Researcher: The target is a Spore coat protein U domain-containing protein from Burkholderiaceae.

Target sequence: MKRLITAVCLALAAGGAHAQVACNVSAAPLGFGVYDTLSRVDNQVNGDVTLACELIAPNAAHRISYSIAIGAGDSGSFARRTMRAPGRTDRLAYNVFLTRVSPSTIWGDGTGGSVPATGSITVNRATPRKPLSIPMIGVIPAGQTVGAGVYSDTLTVTITWN

Starting minibinder: MPERRTLRADLIVFGVVLDDDDDGLTVEAVYRPTENRDRLSPAALRRAIIDALEKAGYEVEGGRPTRTVTTDDDDRPEYTFDVLLRKRAASAS

Co-folded model of the target and the binder:
């Protein structure tokens, strides 16, 4: 009896009316490597934040306007982000930037002199899923005297879209 | 009216400061995930730290993960682990 039945669901009352796109955000760890406390050269690395949006309803093109904010981290300061190591009271200053290393391009939430990443993506029947990688530049300024340890900070990445 | 939607993820940043002593370096890390659904696993963070150290010329001699799950204020777990490293001997000494 092979009645693999197509008796599907009538209850396709897709909940929130007009939900046509689903997005997701993720970020791989940003590793600065080994910080040489005697170096006169800033430690600079590249990373990214990944956004992917997908069309749920197949009947129309949809333009998504997005904003990606990054929190201030443990310090509570966008201008003076710091990392901590276990068992230590000293802090290792760092920051994360959009496009270039500048006080005017600190990646944050638009407060404290920071800026969010903004833009738009179109999804449609021809391109129903659109991934996007938003570049990030991380910097640990040279010349900091801190003790040995793994210094880290956990940042909240928030995407908001229509 | 289009409804604005919001999602959150963790981004971990890290850097390693090592002692000048070349013998038996020990690196300890602490990781407290946020409430975000797309959080980084502790194993993935440990791998990223090891990869950064290997790129800087260290070898793992006998890593032993130490895990402590401590939730003290908001039910978010805290993970700790360490890695024992040896700086590679300079082969062209």
């Amino acid at each position: 009896m092979k009645r693999l039945i197509t008796a599907v669901c009538l209850a396709l009352a897709a909940g929130g009316a007009h939900a046509q796109v689903a997005c997701n955000v993720s970020a791989a760890p940003l590793g600065f490597g080994v910080y040489d406390t005697l170096s006169r050269v800033d430690n600079q690395v590249n990373g990214d934040v990944t956004l992917a949006c997908e069309l749920i309803a197949p009947n129309a093109a949809h333009r998504i306007s997005y904003s990606i904010a990054i929190g201030a981290g443990d310090s509570g300061s966008f201008a003076r982000r710091t990392m901590r190591a276990p068992g230590r009271t000293d802090r290792l200053a760092y920051n994360v930037f959009l496009t270039r290393v500048s006080p005017s391009t600190i990646w944050g939430d638009g407060t404290g002199g920071s800026v969010p990443a903004t833009g738009s993506i179109t999804v449609n029947r021809a391109t129903p899923r659109k991934p996007l990688s938003i570049p990030m530049i991380g910097v640990i300024p040279a010349g900091q005297t801190v003790g040995a340890g793994v210094y880290s900070d956990t940042l909240t990445v928030t995407i908001t879209w229509n | 009216m289009p409804e604005r939607r919001t999602l959150r993820a963790d981004l971990i940043v890290f850097g390693v400061v090592l002692d000048d002593d070349d013998d038996g370096l020990t690196v300890e890390a602490v990781y407290r995930p946020t409430e975000n659904r797309d959080r980084l696993s502790p194993a993935a963070l440990r791998r990223a730290i090891i990869d950064a150290l290997e790129k800087a010329g260290y070898e793992v001699e006998g890593g032993r993960p130490t895990r402590t799950v401590t939730t003290d204020d908001d039910d978010r777990p805290e993970y700790t682990f360490d890695v024992l490293l040896r700086k590679r001997a300079a082969s062209a000494s």

Modeller: Every structure and binding outcome here is computed, and none is measured.

Researcher: The first step is A29F, in the binder's second strand, where Ala29 touches the target's Val150. What happens?

Modeller: Predicted binding is about the same. The ring keeps that contact and reaches the target's Ser152 without evident benefit, so the starting design remains the current lead.

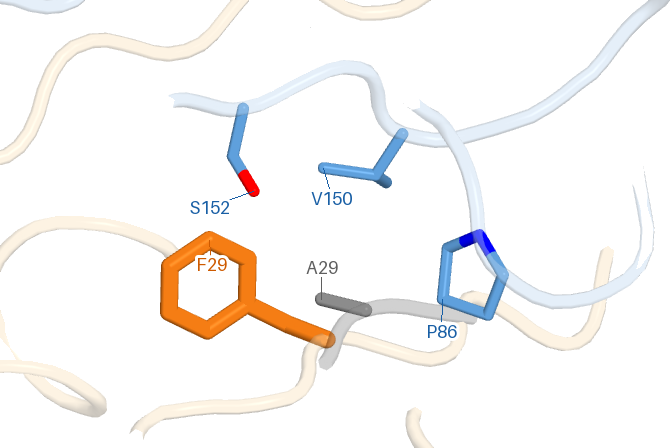
A29F beside the target's Pro86, Val150 and Ser152, with the old side chain gray, the new one orange and target residues blue. Dashes in these pictures mark polar contacts in a single prediction; the text goes by what most predictions agree on, which may be fewer bonds.

Researcher: What about R4E, L11Q and A48G together? The binder's Arg4 touches the target's Thr160, its first-strand Leu11 lies against Ala27, Met136, Leu155 and Val157, and its helical Ala48 meets Pro29.

Modeller: They are predicted to be severely damaging and are dropped. The variant cannot be placed reliably on the target. Polar glutamine in a greasy patch is a plausible cause, but the charge reversal or a helix loosened by glycine could also contribute.

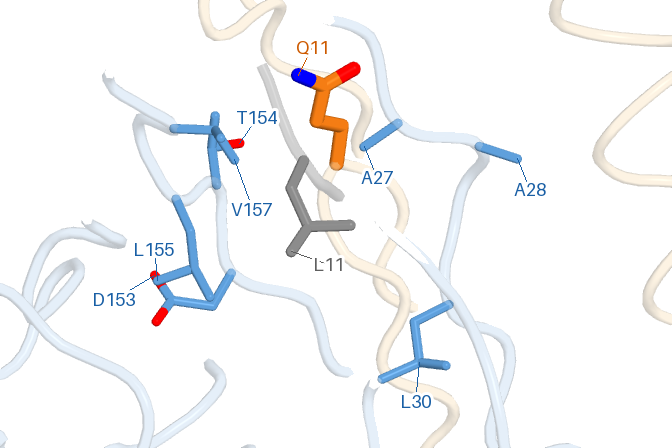
L11Q, laid onto the earlier design's pose, near the target's Ala27, Leu155 and Val157.

Researcher: And L11M alone, in that same hydrophobic patch?

Modeller: That is predicted to be tolerated, though it isn't adopted. Methionine keeps the target's Ala27 and Met136, trading side-chain contact with Leu155 and Val157 for Leu30. Another nonpolar chain apparently serves as well.

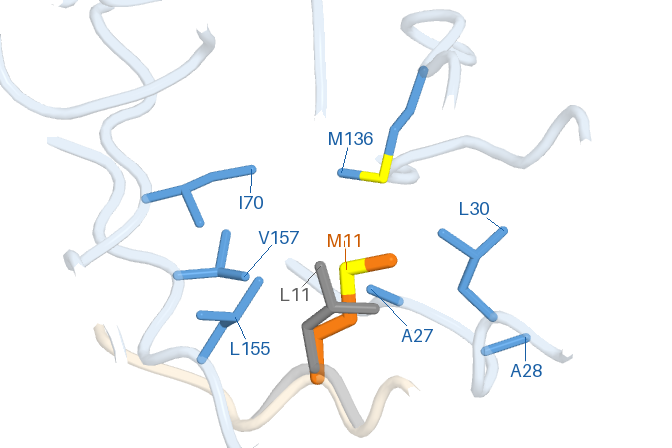
L11M among the target's Ala27, Leu30, Met136, Leu155 and Val157.

Researcher: E28A shortens a second-strand residue that rests against the target's Pro86. Does that matter?

Modeller: The calculation is indifferent, and Glu28 stays in the binder. Alanine still reaches the proline, suggesting that the acidic tip adds little.

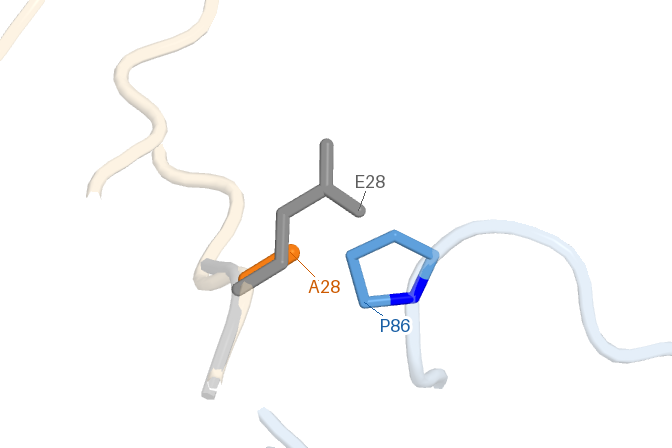
E28A next to the target's Pro86.

Researcher: How about R32T, where the binder's loop arginine only grazes the target's Thr154?

Modeller: Predicted binding hardly moves, so the current lead stands. Threonine is just as peripheral, which probably explains it.

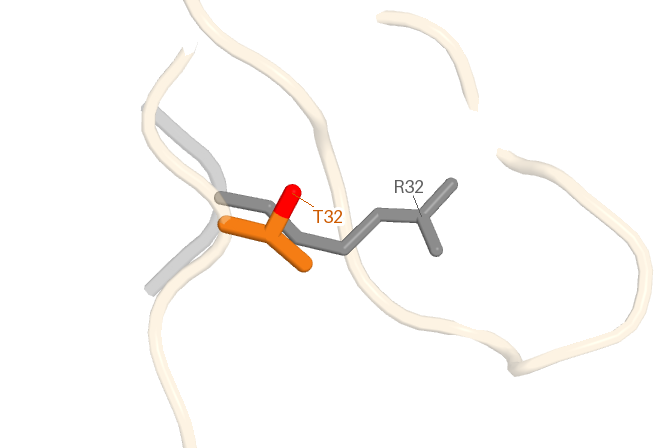
R32T, with no target residue close enough to be drawn.

Researcher: Next come T6D, V17S and D19S. The binder's Thr6 skims the target's Thr158 to Trp161, and its Asp19 skims Ala148. Its Val17, ending the first strand, nestles against Tyr35, Val146, Gly147, Ala148 and Tyr151.

Modeller: The set is predicted to be tolerated, but offers no gain and is left behind. The new Asp6 touches the target's Thr160, while Ser19 stays marginal. Ser17 keeps Tyr151 and hydrogen-bonds to the Gly147 backbone, perhaps offsetting lost packing.

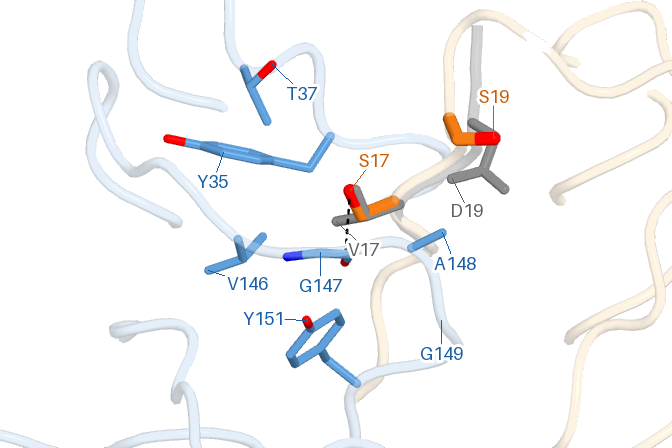
V17S and D19S near the target's Tyr35, Gly147, Ala148 and Tyr151.

Researcher: Then V16I? The binder's Val16 touches the target's Val34 and Val150, and makes backbone hydrogen bonds with Gly33 and Tyr35.

Modeller: It is predicted to improve binding, and this variant becomes the current lead. Isoleucine keeps those bonds and Val34 but loses Val150, so the contacts alone don't explain the gain. A slightly larger, still strand-friendly side chain may fit Val34 better.

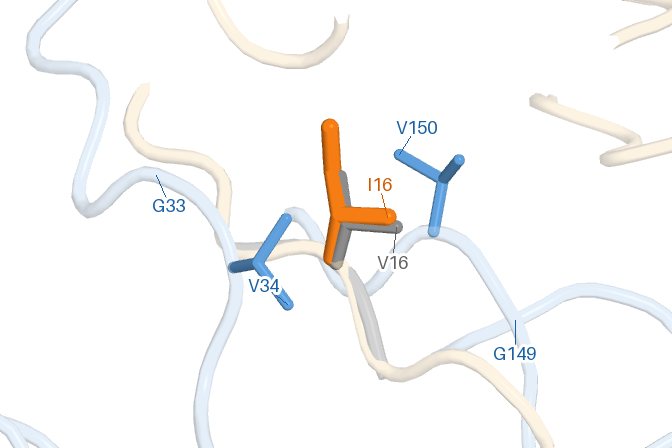
V16I between the target's Val34 and Val150.

Researcher: F14H swaps a ring in the binder's first strand that covers the target's Pro29, Leu30, Gly31 and Ser152. How does it fare?

Modeller: The calculation disfavors it, so the binder keeps Phe14. Histidine retains the backbone bonds to the target's Leu30 and Phe32 but no longer packs against Pro29 or Leu30, and the binder's Ala48 also leaves Pro29. A smaller, more polar ring probably covers this surface less well.

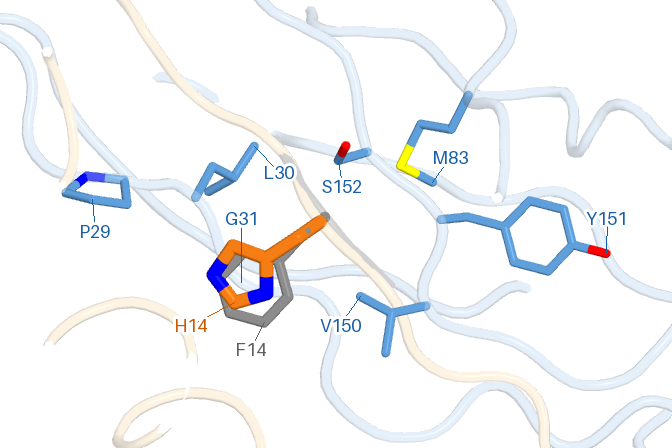
F14H by the target's Pro29, Leu30, Gly31 and Ser152.

Researcher: What does G15A do? The binder's Gly15 makes just a backbone hydrogen bond, to the target's Tyr151.

Modeller: It is predicted to be neutral and isn't kept at this step. The bond persists, and the methyl group seems to fit without adding contacts.

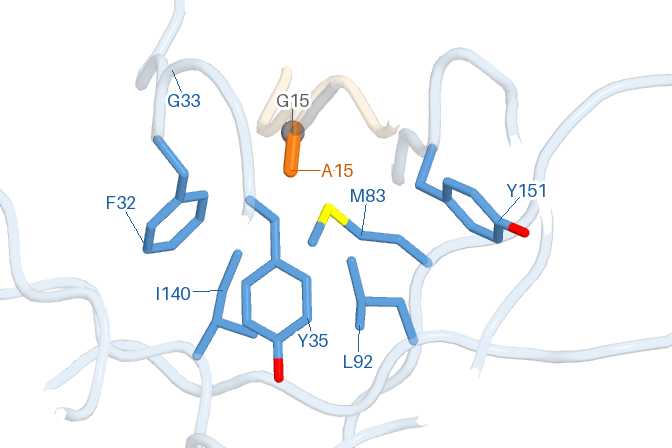
G15A near the target's Phe32, Met83 and Tyr151.

Researcher: Now D10F, V13P and F14H together. The binder's Asp10 touches the target's Thr154, its Val13 meets Leu30, Met83, Tyr94 and Asp153, and its Phe14 lies over Pro29 to Gly31 and Ser152.

Modeller: These are predicted to weaken binding and are discarded. The new Phe10 barely reaches the target, Pro13 trades Met83 for Leu155, and His14 sheds the same contacts as before. Histidine alone is already unfavorable, so the others' share is unclear, although proline generally suits strands poorly.

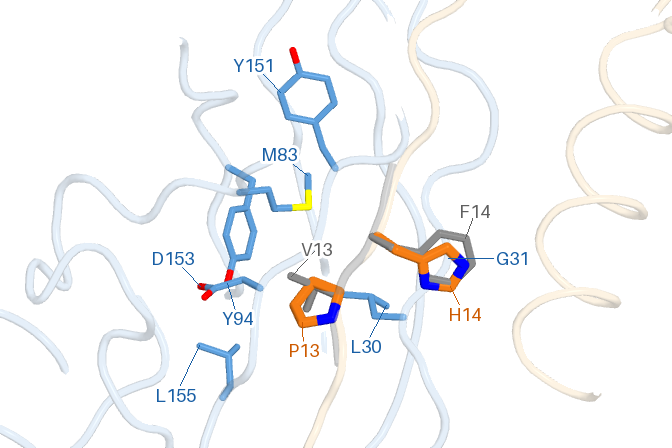
F14H and V13P near the target's Leu30, Met83, Tyr94 and Asp153.

Researcher: And T6Q, D10M and I16F? The binder's Thr6 is at the fringe near the target's Thr160, its Asp10 is on Thr154, and its Ile16 is on Val34.

Modeller: The trio is predicted to impair binding, leaving the current lead in place. The new Gln6 hydrogen-bonds to the target's Thr160, Met10 keeps Thr154, and Phe16 spreads over Gly33, Val34 and Val150. However, the binder's Leu11 loses Val157 and its Ala29 loses Val150. The ring may crowd its neighbors, but no single change can be blamed.

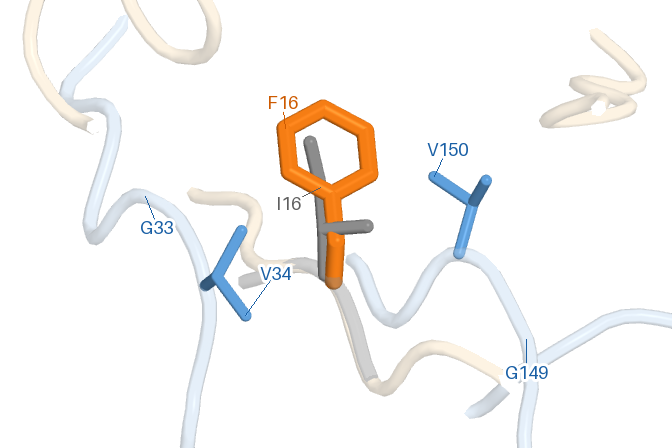
I16F against the target's Gly33, Val34 and Val150.

Researcher: What about T6R alone, at that fringe along the target's Thr158 to Trp161?

Modeller: It is predicted to be tolerated, with no advantage, and isn't adopted. Arginine reaches the target's Thr158, but this edge position seems undemanding.

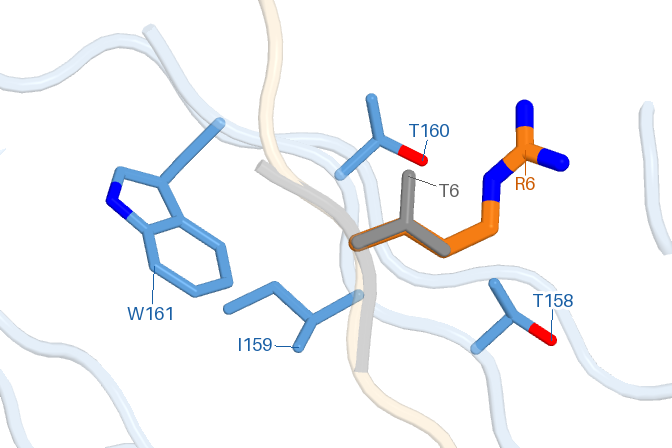
T6R alongside the target's Thr158 to Trp161.

Researcher: Consider D10N, V17A and I49M. The binder's Asp10 touches the target's Thr154, its Val17 touches Tyr35, Gly147, Ala148 and Tyr151, and its helical Ile49 touches Val150.

Modeller: Weaker binding is predicted, so none is carried forward. The new Asn10 and Met49 keep their partners, but Ala17 packs only against the target's Tyr151, and the binder's Leu11 loses Val157. Unlike serine, alanine offers no hydrogen bond in exchange for lost packing, a possible cause that this step doesn't isolate.

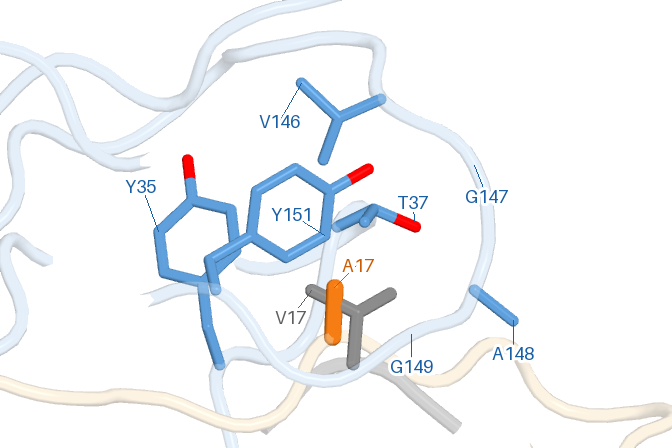
V17A near the target's Tyr35, Gly147, Ala148 and Tyr151.

Researcher: How do R5H, I12N and G15A do together? The binder's Arg5 lies against the target's Trp161, its Ile12 touches Thr154, and its Gly15 pairs with the Tyr151 backbone.

Modeller: The calculation favors them, and all three enter the current lead. His5 and Ala15 preserve the old contacts, while Asn12 hydrogen-bonds to the target's Thr154. The binder's Val30 gains a backbone hydrogen bond to Ser152 and its Tyr31 reaches Thr154, though its Phe14 and Leu40 leave Pro29. An amide beside a threonine hydroxyl is a sensible match, but the credit belongs to the set.

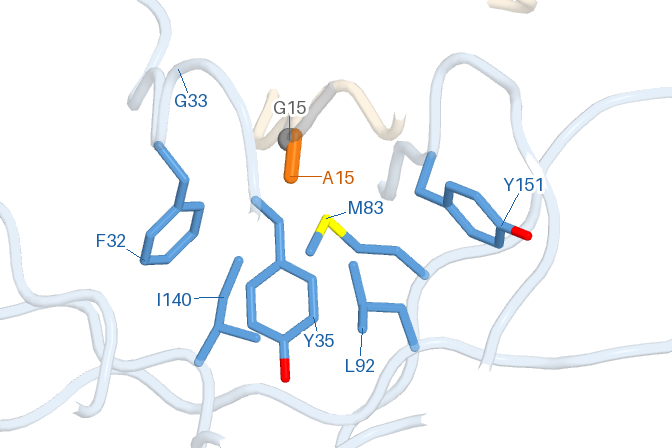
G15A near the target's Tyr35, Met83 and Tyr151.

Researcher: V27L lengthens a second-strand residue that touches the target's Val150. What follows?

Modeller: It is predicted to strengthen binding and joins the current lead. Leucine has the same partner, so no new contact explains this. It may simply fit that nonpolar surface more snugly.

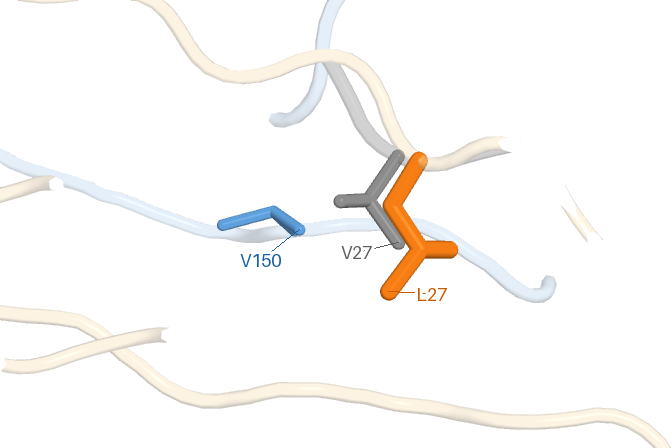
V27L beside the target's Val150.

Researcher: What about F14N, replacing the binder's ring over the target's Leu30, Gly31 and Ser152?

Modeller: That is predicted to be damaging and is rejected. Asparagine keeps the backbone bonds but none of the packing. The binder's Asn12 also loses its hydrogen bond to the target's Thr154, and its Ala44 leaves Pro29, although its Ala56 reaches Val34. As with histidine, a large nonpolar ring appears to be missed.

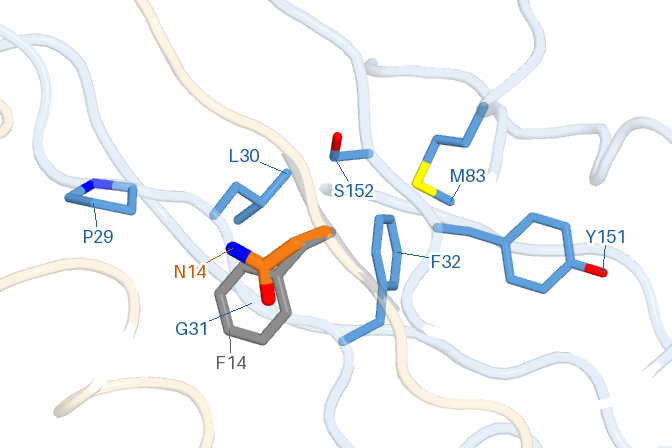
F14N by the target's Leu30, Gly31 and Ser152.

Researcher: And L18Q? The binder's Leu18, in the loop after the first strand, leans on the target's Val34.

Modeller: The calculation strongly disfavors it, so leucine stays. Glutamine leaves Val34 and merely brushes the target's Ala148. The binder's Tyr58 now meets Val34, but its Tyr31 and Thr34 lose Thr154 and its Ala44 loses Pro29. The leucine probably acts as a hydrophobic anchor for the wider interface.

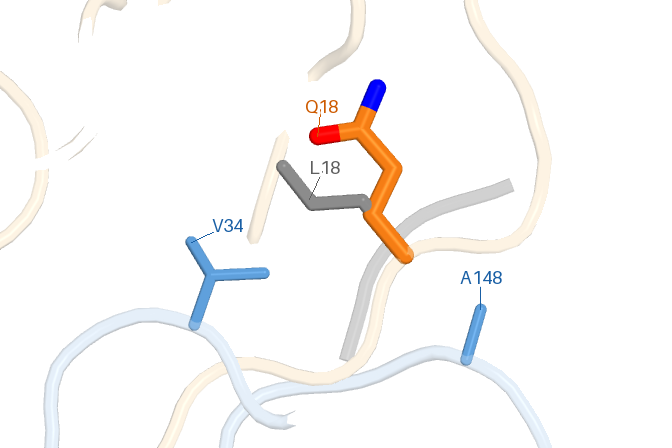
L18Q near the target's Val34 and Ala148.

Researcher: What does E3Y do, where the binder's Glu3 makes glancing contact with the target's His18, Trp161 and Asn162?

Modeller: It is predicted to make little difference and isn't kept. Tyrosine settles against the target's His18, but contact this far out seems to add little.

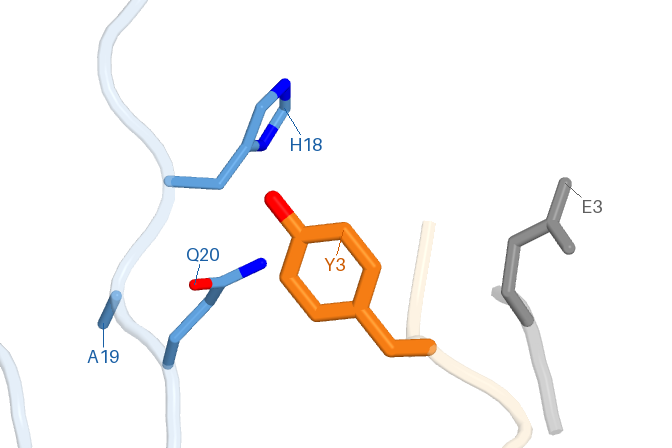
E3Y near the target's His18, Ala19 and Gln20.

Researcher: Which design comes out best overall?

Modeller: The one carrying R5H, I12N, G15A, V16I and V27L. Its predicted binding is far better than the starting design's, and its interface is modelled with confidence.

Its sequence: MPERHTLRADLNVFAIVLDDDDDGLTLEAVYRPTENRDRLSPAALRRAIIDALEKAGYEVEGGRPTRTVTTDDDDRPEYTFDVLLRKRAASAS

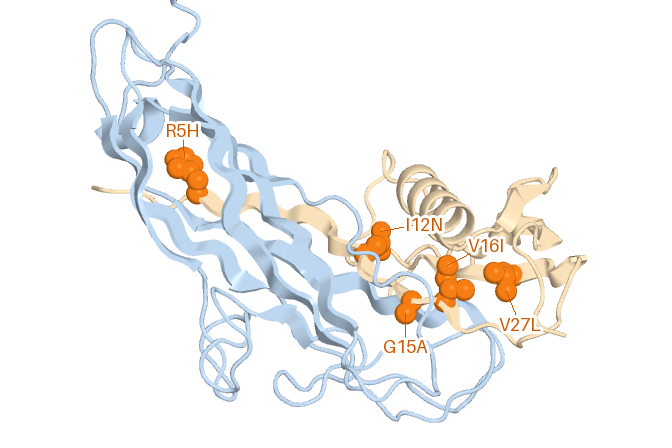
The whole final complex, with the target pale blue, the binder pale orange and side chains that differ from the start as orange spheres.

Researcher: So what does this target want from a binder?

Modeller: The predictions favor a long strand, binder residues 5 to 17, whose backbone pairs with the target from Gly149 to Trp161 on one side and from Leu30 to Tyr35 on the other.

The clearest side-chain preferences are hydrophobic: binder Phe14 over the target's Leu30 and Gly31, Ile16 and Leu18 on Val34, and Leu27 on Val150. Binder position 11 accepts leucine or methionine near the target's Met136, and Val13 sits against Met83 and Tyr94. Binder Asn12, bonded to the target's Thr154, is favored together with His5 and Ala15, but is untested alone. The substitutions at binder positions 3, 6, 28, 29 and 32 gain nothing by themselves.

The predictions argue against polar replacements at binder positions 14 and, above all, 18. Gln11, Pro13, Phe16, Ala17 and replacements for Asp10 are also suspect in the binder, though each appears only in a disfavored combination.